# A minibinder for a putative pre-16S rRNA nuclease

The target is a putative pre-16S rRNA nuclease from the Terrabacteria group.

Target sequence: MRHLGVDVGDKRIGVALSDPMGMVATPLEVYNCVGAKKDVQYIAALANKHEVSKVIVGLPKNMNGTEGERAKLCREFADKLARRTKAEIIMHDERLTTVGAENVLISADVSRKKRKKVIDKLAAQLILQNYLDFKNR

Starting binder: QLSKKEKKRFYRFAKGYEKAYREAVGDDEEKVKSFLEFLEEMLKKGISPSEFHKEFIKFFMKR

All structures and effects here come from computational prediction, and real binding may differ.

## Helices 1 and 3 around target V24 and Q129

The first mutant carries the binder swaps R9I, G16N and P49F, and its predicted affinity is lower than the starting design's. Originally, R9 in helix 1 rests on target V24, G16 grazes target P27, L122 and Q125, and P49 in helix 3 lies against target Q129. The mutant cannot be placed reliably on the target, so its contacts offer no explanation.

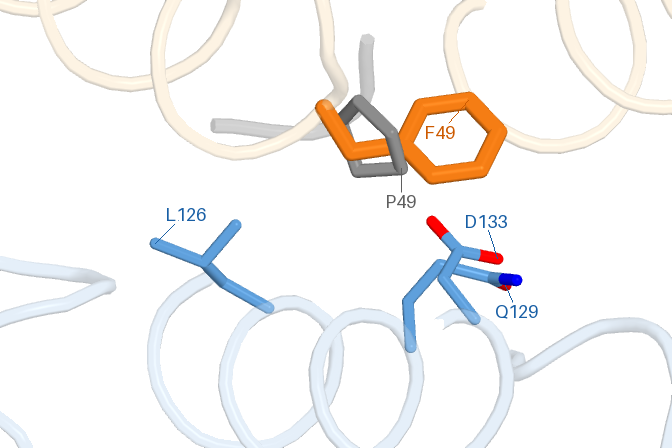
P49F near target L126, Q129 and D133, with the old side chain in gray, the new one in orange and target residues in blue. Here and below, any dashes link polar atoms that lie close in one sampled model; a bond that most other predictions lack is treated as absent in the text.

Combining R9V, P49R and K58N on the starting design has a negative predicted effect. K58 has no steady partner, so the swaps facing target V24 and Q129 are the likelier causes, though the new binding geometry is uncertain.

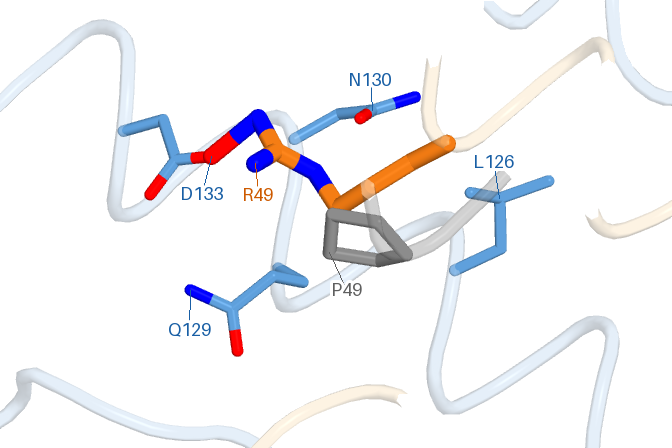
P49R with target L126, Q129, N130 and D133.

With F13M, P49A and M61F, predicted affinity is lower. In the starting design, F13 lies against target Q125 and Q129 and makes a backbone hydrogen bond to that Q125, while M61 meets target I106 and R115. No dependable pose emerges, and the three swaps cannot be judged separately.

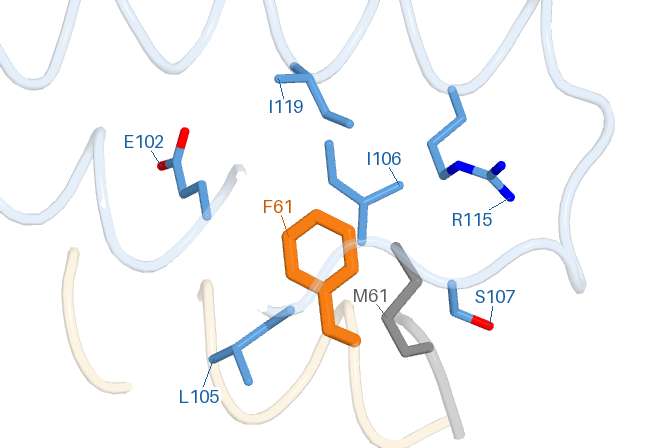
M61F among target residues including I106, R115 and I119.

The predicted effect of R9W with P49K is negative. A bulky ring replaces the arginine beside target V24, and a long, charged chain replaces the proline beside target Q129. Either could fit poorly, but the model does not settle where they go.

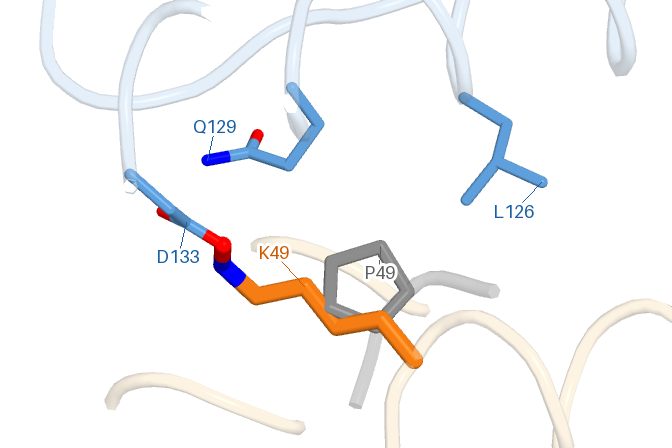
P49K with target L126, Q129 and D133.

R9I alone gives lower predicted affinity. Isoleucine might seem a natural partner for the hydrophobic target V24, yet the binder's placement becomes uncertain. Arginine's reach or charge probably matters here, and a short, branched side chain supplies neither.

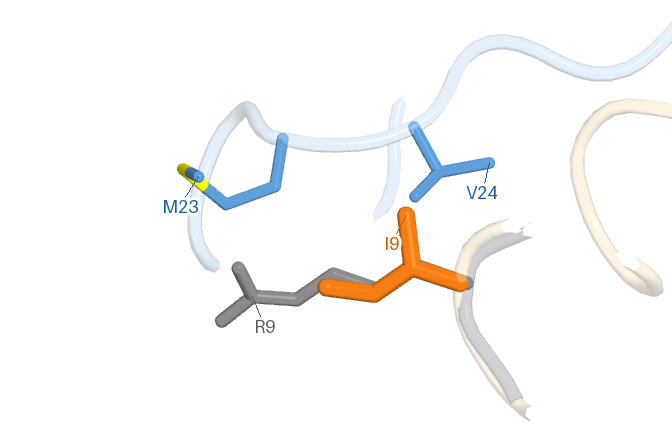
R9I overlaid on the earlier design's pose, beside target M23 and V24.

The single swap F13L has a negative predicted effect. Leucine keeps the position hydrophobic, but the mutant lacks a reliable pose. This suggests that the broad, flat ring covers target Q125 and Q129 in a way that a smaller aliphatic group cannot.

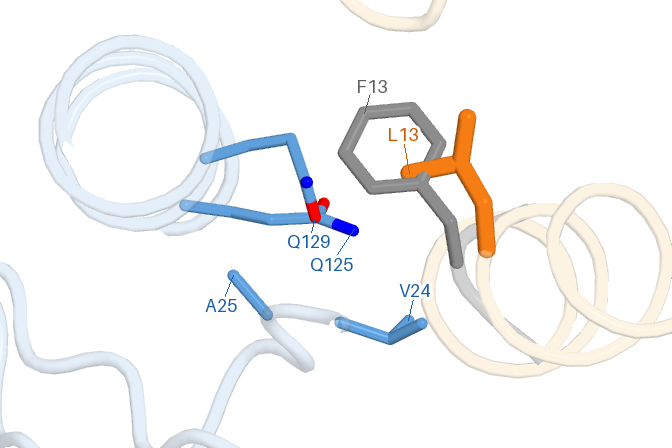
F13L with target V24, A25, Q125 and Q129.

For P49A on its own, predicted affinity is higher. A49 keeps the contact with target Q129, while binder R12 loses its salt bridge to target D19 and its close fit against target V24. These contacts do not explain the gain, though alanine may suit the helix better than proline does. This mutant becomes the working design, and the earlier loss with P49A probably involved F13M or M61F.

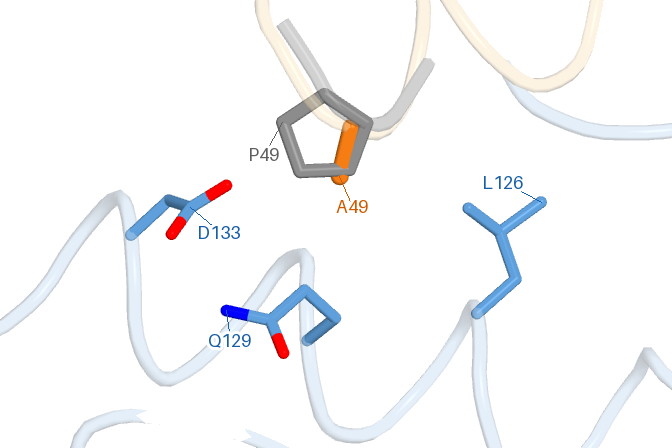
P49A with target L126, Q129 and D133.

Adding K5R, R12G and K62E has a positive predicted effect, and all three are carried forward. Position 5, previously without a steady partner, now brushes target M23. R12 was only skimming target D19, V24 and T26, and G12 lightly touches target V24, A25, T26 and Q125. Position 62 stays out of steady contact.

Elsewhere, binder R9 gives up a contact with target M23 and gains a salt bridge to target D133, while binder F13 picks up target L126. Removing the long side chain at 12 may let helix 1 settle closer, but no mutant isolates that swap.

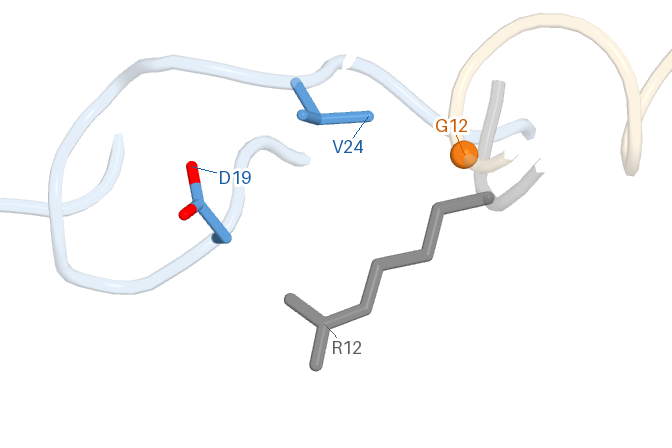
R12G with target D19 and V24.

Predicted affinity is much lower with R9I, G26E and I47V. Position 9 loses its salt bridge to target D133 and keeps only glancing contacts, including one with target V24. In the binder's loops, E26 just reaches target K114, and position 47 has no steady partner before or after. Binder Y17 gains a contact with target Q125, which evidently does not compensate. R9I is the main suspect, since it is also unfavorable alone.

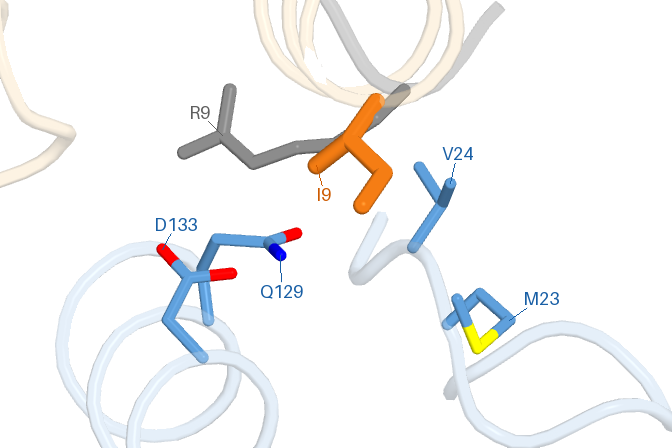
R9I with target M23, V24, Q129 and D133.

## Helix 3 and the positions behind the interface

The swaps V32I, I47V and K54N give higher predicted affinity and join the working design. K54 only grazed target L96, whereas N54 donates or accepts a hydrogen bond at target T98. A short amide suits such a polar partner and plausibly explains the gain. Positions 32 and 47 make no steady target contact in either form, but they could contribute through the binder's fold.

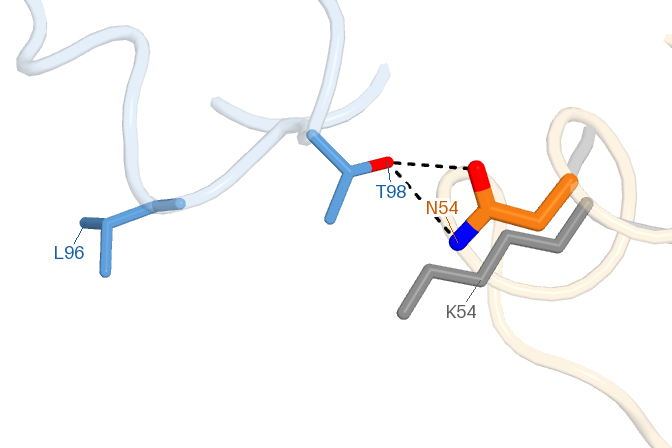
K54N with target L96 and T98.

Y21F leaves predicted affinity essentially unchanged. Neither ring makes lasting contact with the target, so the hydroxyl appears to matter little to the interface. The working design keeps Y21.

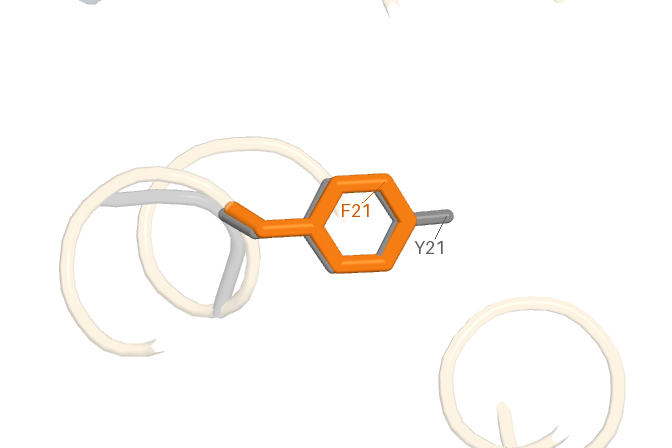
Y21F, with no target residue near enough to draw.

Together, A49M, N54L and F60V have a strongly negative predicted effect. In the working design, A49 sits against target Q129, N54 bonds to target T98, and F60 covers target R115 and V118, with a backbone hydrogen bond to that R115. Methionine adds bulk, leucine's side chain cannot hydrogen bond, and valine offers less surface than a ring. Any of these could hurt, and the mutant's pose is too uncertain to tell which.

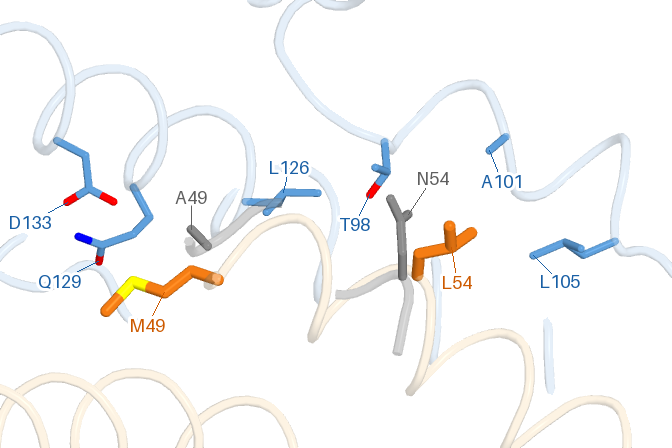
A49M and N54L among target residues including T98, L126 and Q129.

The predicted effect of M61A with R63Q is positive, and the working design takes both. M61 leaned on target R115 and made a backbone hydrogen bond to it, whereas A61 only skims target I106 and R115. Q63 loses the faint contact that R63 had with target R115. Thinner contacts do not account for a gain, although removing a positive charge near that target arginine may ease repulsion.

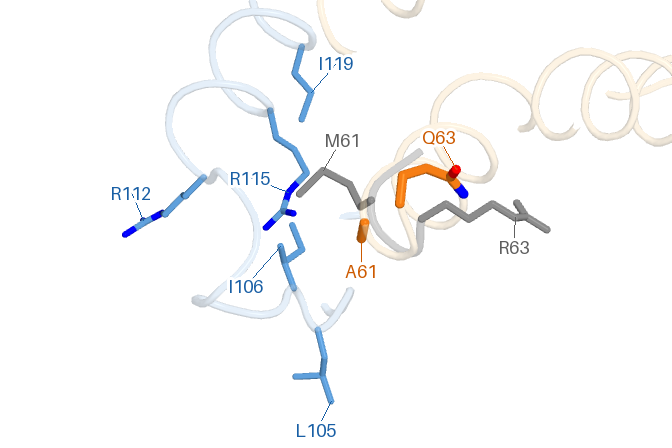
M61A and R63Q with target residues including I106, R112 and R115.

## The face toward target V118, L122 and Q125

A mutant with F13W, Y17F and K58L has far lower predicted affinity. Before the swaps, F13 fits against target Q125, L126 and Q129, Y17 rests on target L122, and K58 brushes target V104. Afterward, the model finds no convincing arrangement. Tryptophan may be too large for position 13, but the lost hydroxyl at 17 or the lost charge at 58 could also matter.

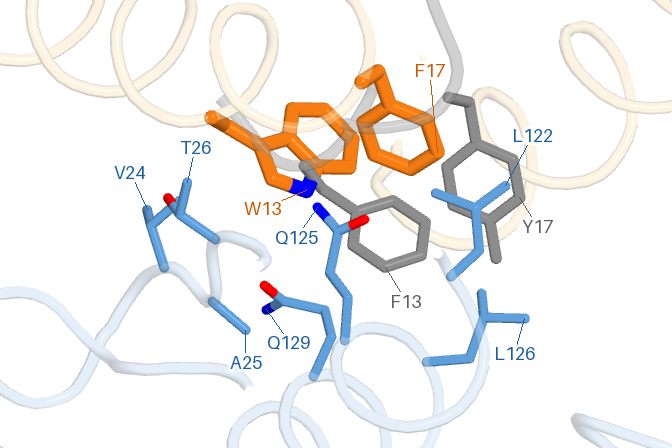
F13W and Y17F among target residues including L122, Q125, L126 and Q129.

For G16L, A24S and F60Q, the predicted effect is strongly negative. G16 lies close to target P27, L122 and Q125, where leucine may not have room. A24 makes a backbone hydrogen bond to target K114, and F60 gives target R115 and V118 a nonpolar surface that glutamine would replace poorly. Without a trustworthy pose for the mutant, these explanations remain tentative.

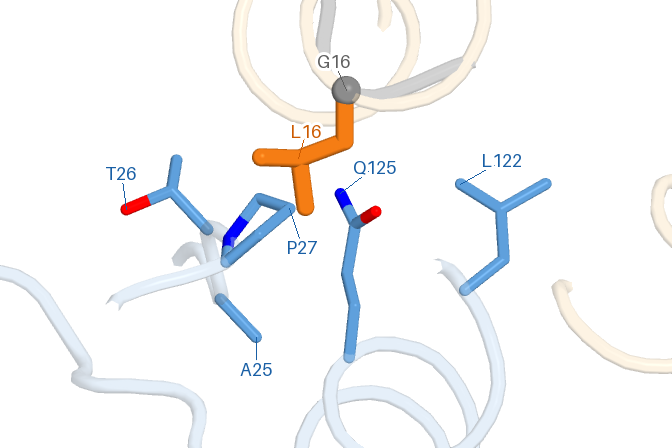
G16L overlaid on the earlier design's pose, near target residues including P27, L122 and Q125.

Pairing N54Y with F56L makes predicted affinity much lower. In the working design, N54 now hydrogen bonds to the backbone of target V99, and F56 lies across target V118 and L122. Tyrosine may be too bulky for the polar site, and leucine too small for the hydrophobic one. The mutant's own contacts are unresolved.

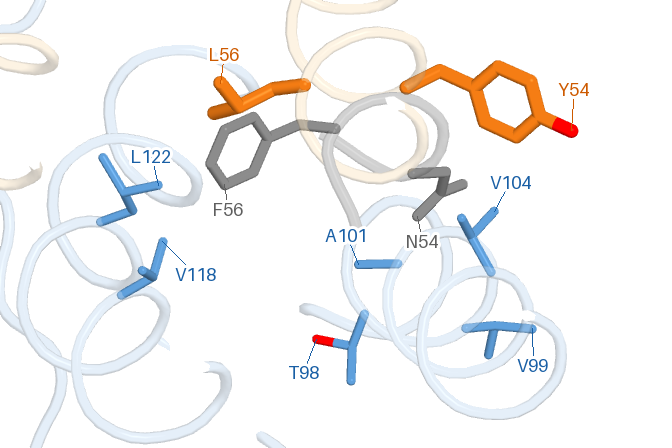
F56L and N54Y with target residues including T98, V99, V118 and L122.

By itself, F56Q has a strongly negative predicted effect. A polar amide replaces the ring against target V118 and L122, and the binder no longer has a well-defined placement. These aliphatic target residues most likely need a large nonpolar partner.

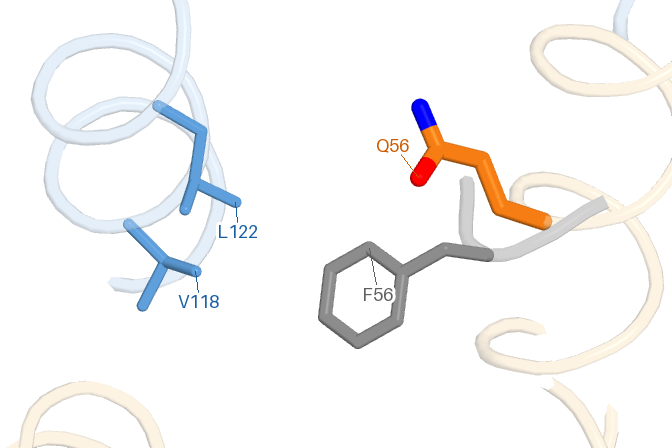
F56Q overlaid on the earlier design's pose, beside target V118 and L122.

## The whole interface

The best design is the working design carrying K5R, R12G, V32I, I47V, P49A, K54N, M61A, K62E and R63Q. Its predicted affinity is much higher than the starting design's, and its interface is modelled with confidence.

Final binder: QLSKREKKRFYGFAKGYEKAYREAVGDDEEKIKSFLEFLEEMLKKGVSASEFHNEFIKFFAEQ

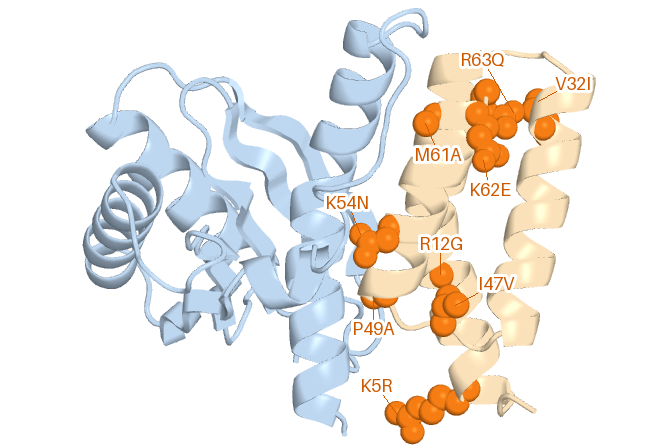
The final complex, with the target in pale blue, the binder in pale orange and side chains that differ from the start as orange spheres.

The predictions favor a binder that lays a largely nonpolar face of helices 1 and 3 along target residues 114 to 133. On helix 1, F13 covers target Q125, L126 and Q129, while Y17 and A20 meet target L122. On helix 3, H53 meets target L126, F56 spans target V118 and L122, I57 meets target I119, and F60 covers target R115 and V118. Single swaps support phenylalanine at binder positions 13 and 56, while the case for it at 60 rests on combined swaps.

Around this core, the favored design uses polar side chains matched to their partners. R9 and E23 form salt bridges to target D133 and K121, respectively. S50 hydrogen bonds to target N130 and the backbone of target T97, and N54 to the backbone of target V99. Small residues appear to suit binder positions 12, 16, 49 and 61, though only alanine at 49 is tested alone.

The predictions argue most directly against isoleucine at binder position 9, leucine at 13 and glutamine at 56. With less certainty, they also discourage bulk at 16 or 49, large hydrophobic residues at 54, and removing the ring at 60.